Student: Which surface of the competence protein ComFB, from Alicyclobacillus, does this minibinder cover?

Target: MLVNVTELLVRHAMSEMEWRRRLPCDCEQCRDDVMALALNQLSPRYVSTDRGEAYVKAQYMNSQLQMDIVRELAVSLQRVANNPRHTGS

Starting binder: SPNGAGSPEEKAELAEAFGGIEEMVRFLVRHYRKRGFSPEEIRNQLRQNAAYAVDPEEFLRIAERLIREEENQ

Structure prediction before any mutation:
Amino acid sequence: MLVNVTELLVRHAMSEMEWRRRLPCDCEQCRDDVMALALNQLSPRYVSTDRGEAYVKAQYMNSQLQMDIVRELAVSLQRVANNPRHTGS
Amino acid sequence: SPNGAGSPEEKAELAEAFGGIEEMVRFLVRHYRKRGFSPEEIRNQLRQNAAYAVDPEEFLRIAERLIREEENQ
Repeated sequence: MLVNVTELLVRHAMSEMEWRRRLPCDCEQCRDDVMALALNQLSPRYVSTDRGEAYVKAQYMNSQLQMDIVRELAVSLQRVANNPRHTGS
Repeated sequence: SPNGAGSPEEKAELAEAFGGIEEMVRFLVRHYRKRGFSPEEIRNQLRQNAAYAVDPEEFLRIAERLIREEENQ
């Protein structure tokens, strides 16, 4: 199956409360705003592979990829929080 | 800094986004634990992640402390 590893990892990160609780609004639209900002600053990484646990762990062992994702998500969350789509903050 | 780790200002801004260096390291330890990493695997990843901190030695001291705290809980 063809996948973009960068998008996969960003979606996986945004599925967890640790990142989502940093949003002023935890709706799908605000999560998509964050993911769009982050993904547009990250390089796509297309692979044709199986999604077993070993494959997922290997992606998390790439320290540069993980820290690039962490940095872009942190920056993008701040941008959405500073310019919220909804009332409240 | 290697090309991917950022300027000192970018490193300081990253840590501040988490609420400081200790909170950033705590986030990273938990990040890898959720993916099933062993304490030694987490230690290895954080050695590489330390380049993203203004003070990598402080980063690593905090990392070792927090990894040990997670093992004891």

Tutor: A mostly helical patch, where the target's hydrophobic W19, M67, V70 and A74 lie among charged E16, E18, R22 and R71. All structures and outcomes here are computed, with nothing measured experimentally.

Student: Binder Q45 hydrogen-bonds to target M61's backbone, while N49 bonds to target S63 and touches M67. What about Q to L at position 45 with N to L at position 49?

Tutor: The design ranks far worse, with no reliable pose. Leucine side chains cannot make those bonds, which may matter.

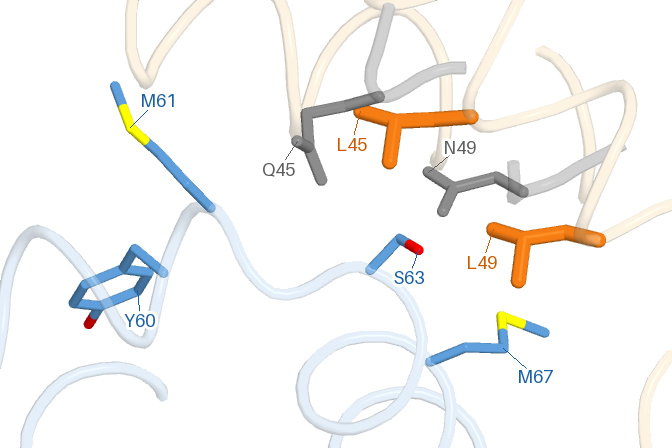
Q to L at position 45 and N to L at position 49 (old gray, new orange), near target M61, S63 and M67 (blue). Each close-up shows one of several predicted models, with close polar atoms joined by dashes; the text follows the consensus of the predictions, so the two can differ.

Student: And A to L at position 17, which rests against target A74?

Tutor: It comes out behind in the prediction. Leucine touches target A74 and V75 and gains a backbone bond to R22, but binder G4 and F18 each lose a contact. Its bulk may shift the binder.

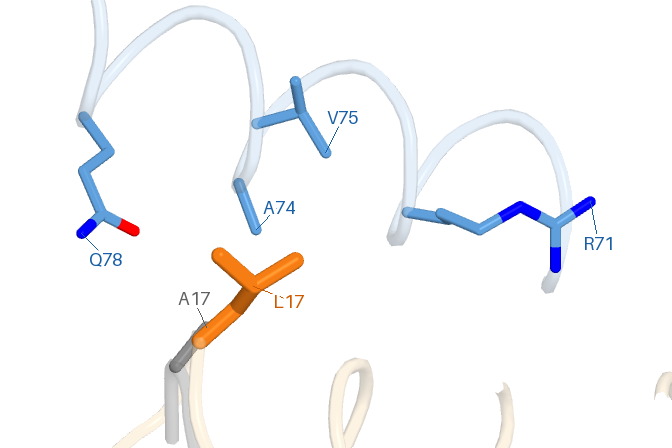
A to L at position 17, near target A74 and V75.

Student: Binder G4's backbone bonds to target R71, and F27 lies against target E18, W19 and V70. Suppose G to N at position 4 and F to D at position 27?

Tutor: The modelled interface deteriorates sharply, leaving the placement uncertain. Burying aspartate near a glutamate is plausibly costly, though either mutation could be responsible.

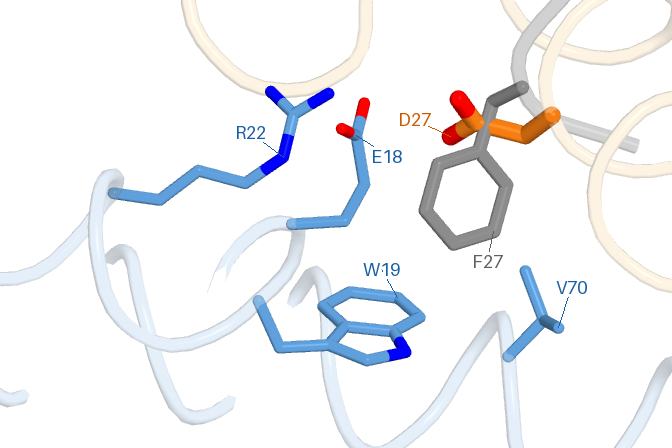
F to D at position 27, overlaid on the earlier pose, near target E18, W19 and V70.

Student: How about K to R at position 34, touching target E16, with N to M at position 49, contacting target S63 and M67?

Tutor: That ranks far worse, and no dependable pose emerges. Losing asparagine's hydrogen bond is one possible cause.

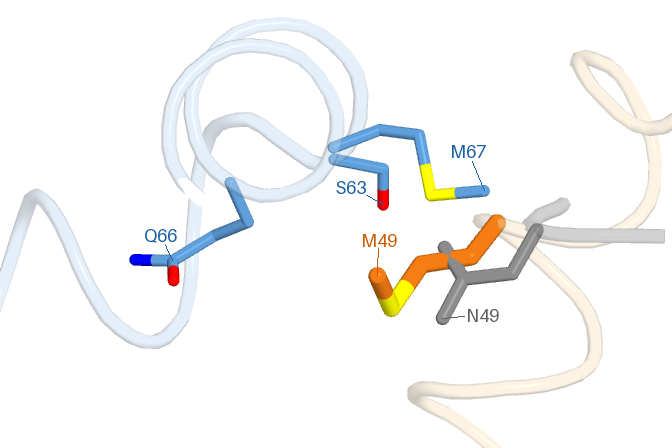
N to M at position 49, near target S63 and M67.

Student: What of G to E at position 4, bonded to target R71, with Q to Y at position 48, against target S63?

Tutor: The pair ranks worse. Without a trustworthy pose, contacts cannot explain why.

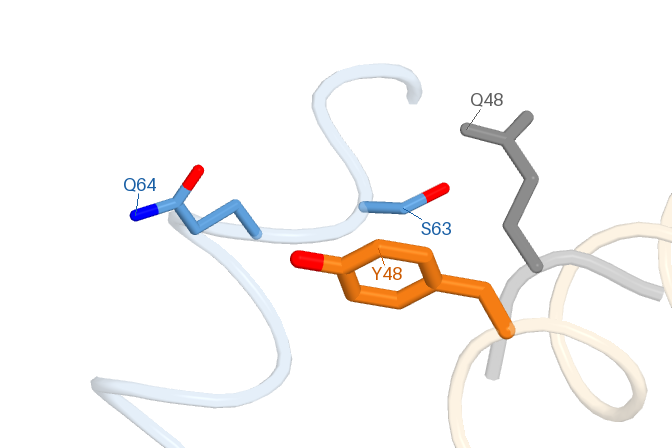
Q to Y at position 48, near target S63 and Q64.

Student: Binder A5 grazes target R71, while R35 bonds to target H12, salt-bridges E16 and touches Y60. What follows A to G at position 5 and R to Y at position 35?

Tutor: The modelled interface deteriorates. Glycine still grazes R71, and tyrosine contacts target H12 and Y60, bonding to H12's backbone. Other contacts rearrange, perhaps without repaying the lost salt bridge.

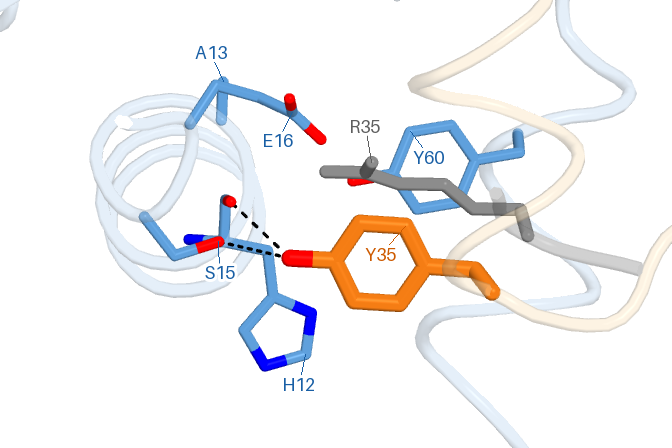
R to Y at position 35, near target H12, E16 and Y60.

Student: Suppose K to R at position 34, beside target E16, joins Q to L at position 45, bonded to target M61?

Tutor: This comes out ahead in the prediction and becomes the working design. Arginine salt-bridges target E18, while leucine only brushes M61 and S63. Binder H31 also reaches target E18, and binder E13 meets target V75, although binder R35 loses its bridge. The new charge pairing may help, but neither mutation is isolated.

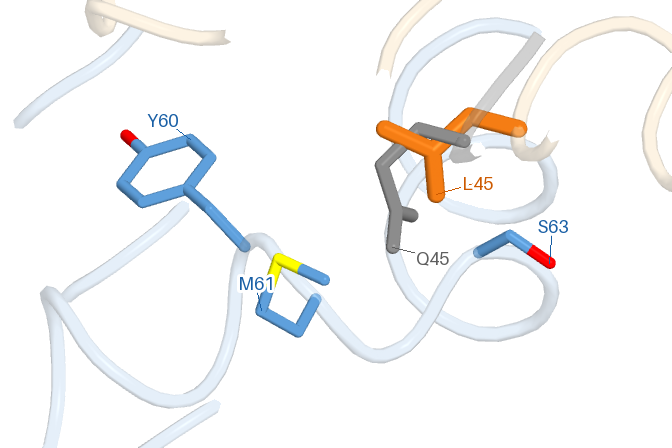
Q to L at position 45, near target M61 and S63.

Student: Binder F18 now nestles against target R22, V70 and A74. What does F to V at position 18 do?

Tutor: It ranks far worse, with no convincing placement. Valine is probably too short to fill the ring's space.

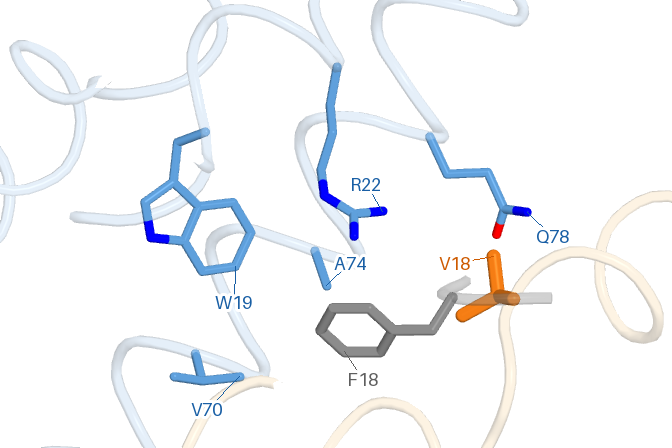
F to V at position 18, overlaid on the earlier pose, near target R22, V70 and A74.

Student: And A to Q at position 5, skimming target R71, with N to L at position 49, against target M67?

Tutor: The design falls far behind in the prediction, its pose unresolved. Binder N49 shows no hydrogen bond to the target in the working design, so losing one cannot be the whole explanation.

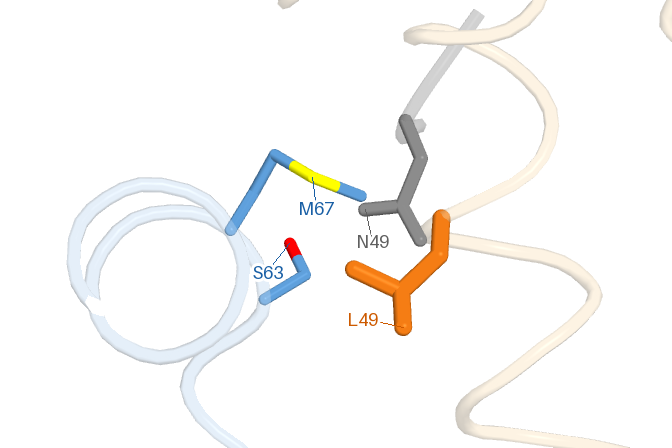
N to L at position 49, near target S63 and M67.

Student: What about L to F at position 28, seated on target M67 and V70?

Tutor: The modelled interface deteriorates greatly, and no reliable pose remains. The ring probably crowds a space that fits leucine.

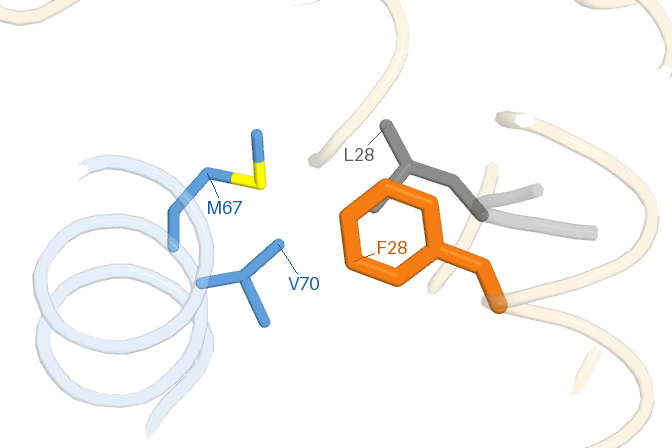
L to F at position 28, near target M67 and V70.

Student: Binder E16 brushes target Q78, while binder Y52 touches target M67 and bonds to D68. How do E to L at position 16 and Y to K at position 52 fare?

Tutor: They rank far worse, without a credible pose. Lysine could pair with aspartate in principle, but may be a poor substitute for aromatic packing.

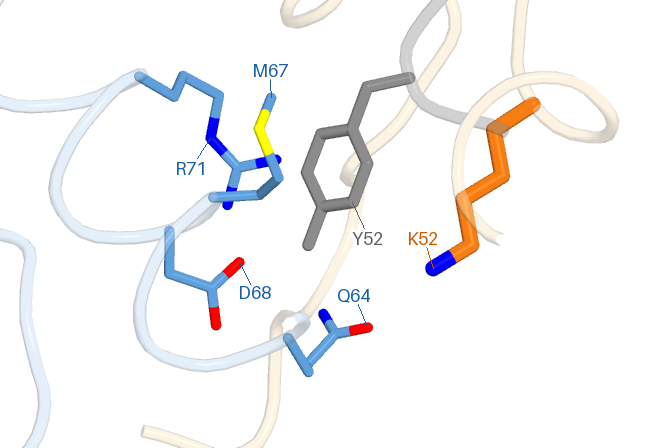
Y to K at position 52, overlaid on the earlier pose, near target M67 and D68.

Student: And A to D at position 17, on target A74, with N to L at position 49, on target M67?

Tutor: That lands far behind in the prediction, with placement uncertain. A charge facing alanine seems unfavorable, but the leucine could also be responsible.

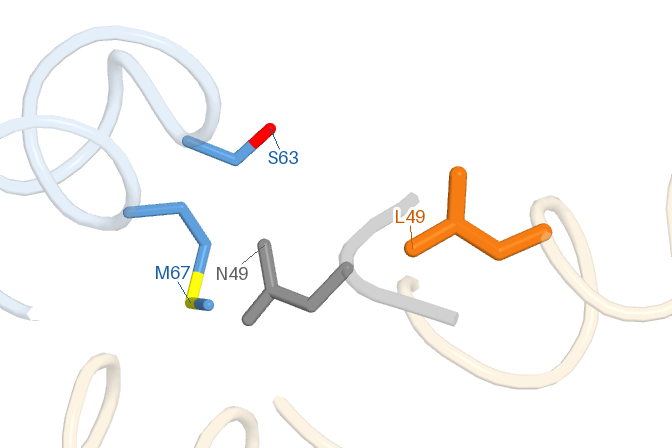
N to L at position 49, overlaid on the earlier pose, near target S63 and M67.

Student: Binder H31 touches and hydrogen-bonds to target E18. What about H to R at position 31?

Tutor: The modelled interface improves, and the working design keeps this mutation. Binder R31 and R35 both salt-bridge target E16. Arginine's reach and charge likely suit this acidic patch, even though binder R34 now approaches the target's positive R21.

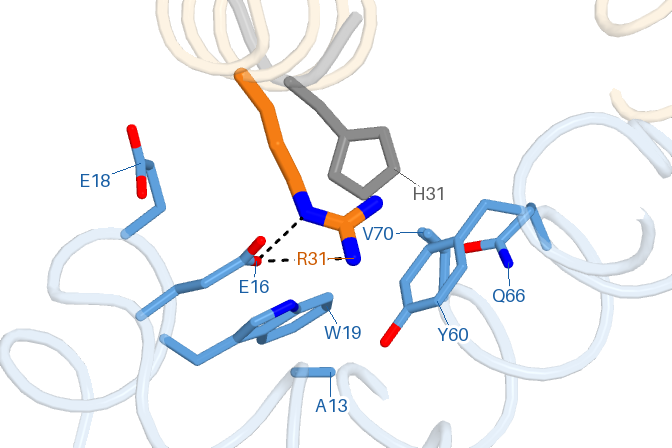
H to R at position 31, near target E16 and E18.

Student: Suppose A to P at position 5, grazing target R71, with P to A at position 39, which lacks a steady target contact?

Tutor: It ranks better, so both enter the working design. Binder P5 makes a backbone bond to target R71, and binder G4 adds one to target D68, while position 39 stays uninvolved. Proline may stiffen the loop usefully, though its contribution is not isolated.

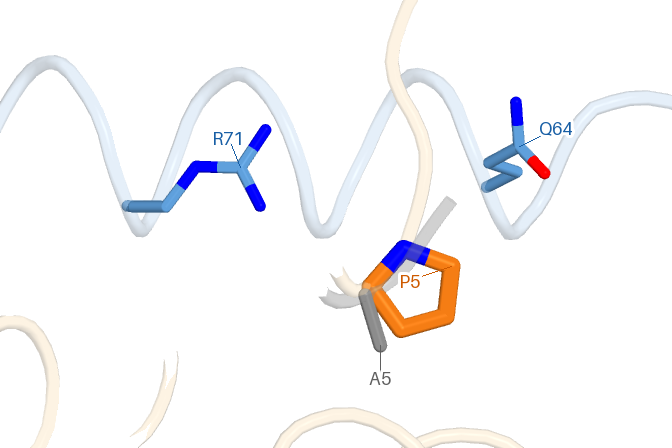
A to P at position 5, near target Q64 and R71.

Student: How about R to N at position 30, just reaching target E18, with N to M at position 49, on target M67?

Tutor: This comes out behind in the prediction. Position 30 loses its faint contact, while methionine lies against target S63 and M67. Removing positive charge near the acidic patch might contribute.

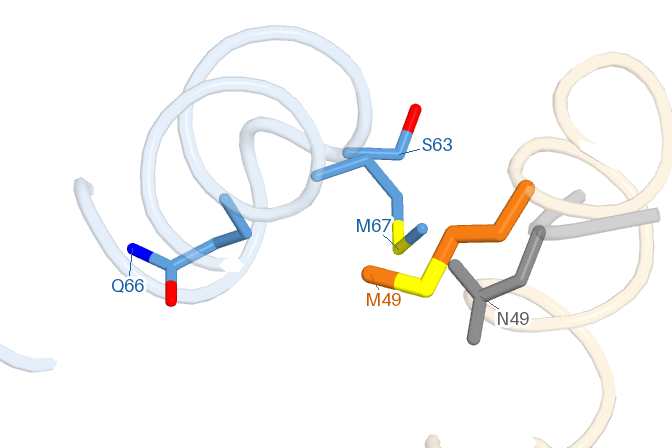
N to M at position 49, near target S63, Q66 and M67.

Student: Binder G4's backbone bonds to target D68 and R71. What if G to N at position 4 accompanies N to M at position 49?

Tutor: The modelled interface deteriorates markedly. Methionine again meets target S63 and M67, but binder N4 scarcely reaches glycine's former partners. The loop may need a backbone shape that favors glycine.

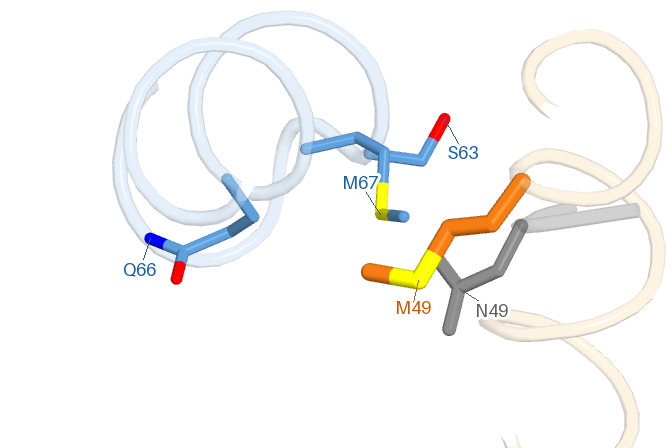
N to M at position 49, beside target S63 and M67.

Student: Binder N3 bonds to target Q41's backbone and touches D68. Binder Y52 bonds to target D68 and Q64's backbone and touches M67. What of N to R at position 3 with Y to W at position 52?

Tutor: They rank far worse. Arginine finds no steady partner, tryptophan lies across target Q66, M67 and V70, and binder G4 and P5 each lose a backbone bond. Broader packing apparently cannot replace that polar network.

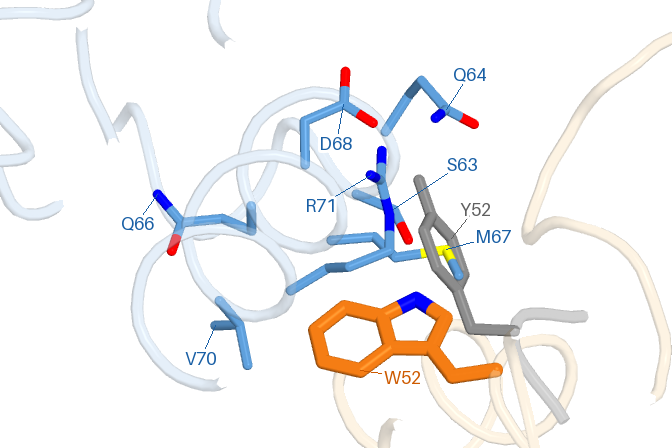
Y to W at position 52, near target Q64, M67 and D68.

Student: And N to M at position 49, on target M67, with I to V at position 67, which has no consistent target contact?

Tutor: The design comes out far behind in the prediction. Methionine touches target S63 and M67, valine stays uninvolved, and binder F37 meets target Y60. These contacts do not explain the drop.

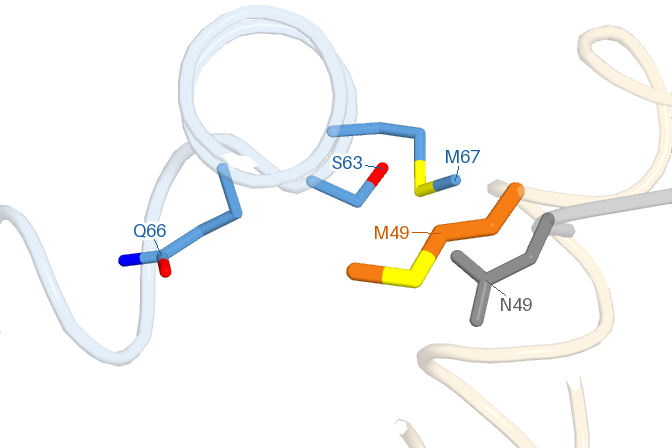
N to M at position 49, with target S63, Q66 and M67.

Student: Which design is best overall?

Tutor: The working design, carrying P5, R31, R34, A39 and L45. It ranks far better than the start, with a confidently predicted interface.

Its sequence: SPNGPGSPEEKAELAEAFGGIEEMVRFLVRRYRRRGFSAEEIRNLLRQNAAYAVDPEEFLRIAERLIREEENQ

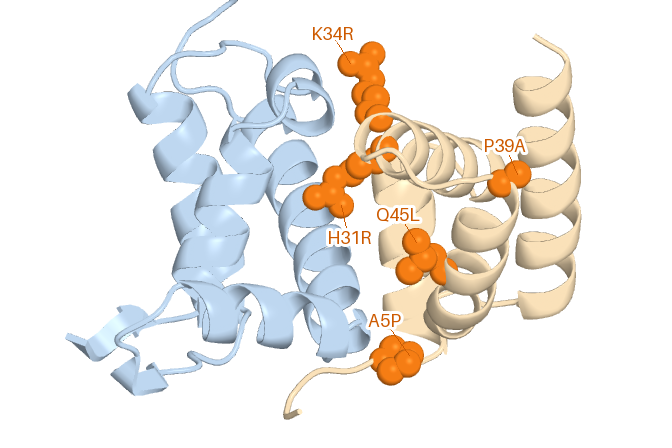
The whole final complex, with the target pale blue, the binder pale orange and changed side chains as orange spheres.

Student: So what does this target want from a binder?

Tutor: The predictions favor a closely fitted hydrophobic center, with binder A17, F18, F27 and L28 covering target W19, M67, V70 and A74. Beside it, they favor arginines at binder positions 31, 34 and 35, facing target E16 and E18. Target D68 and R71 take backbone hydrogen bonds from the binder's G4 and P5 loop, while binder Y52 supplies both aromatic packing and hydrogen bonds.

They argue against enlarging binder positions 17 or 28, or shrinking 18. Less certainly, since these mutations come only in pairs, they discourage aspartate in the hydrophobic center and replacing binder G4, R35 or Y52. They also favor keeping the small, polar N49, because every design with leucine or methionine there ranks worse.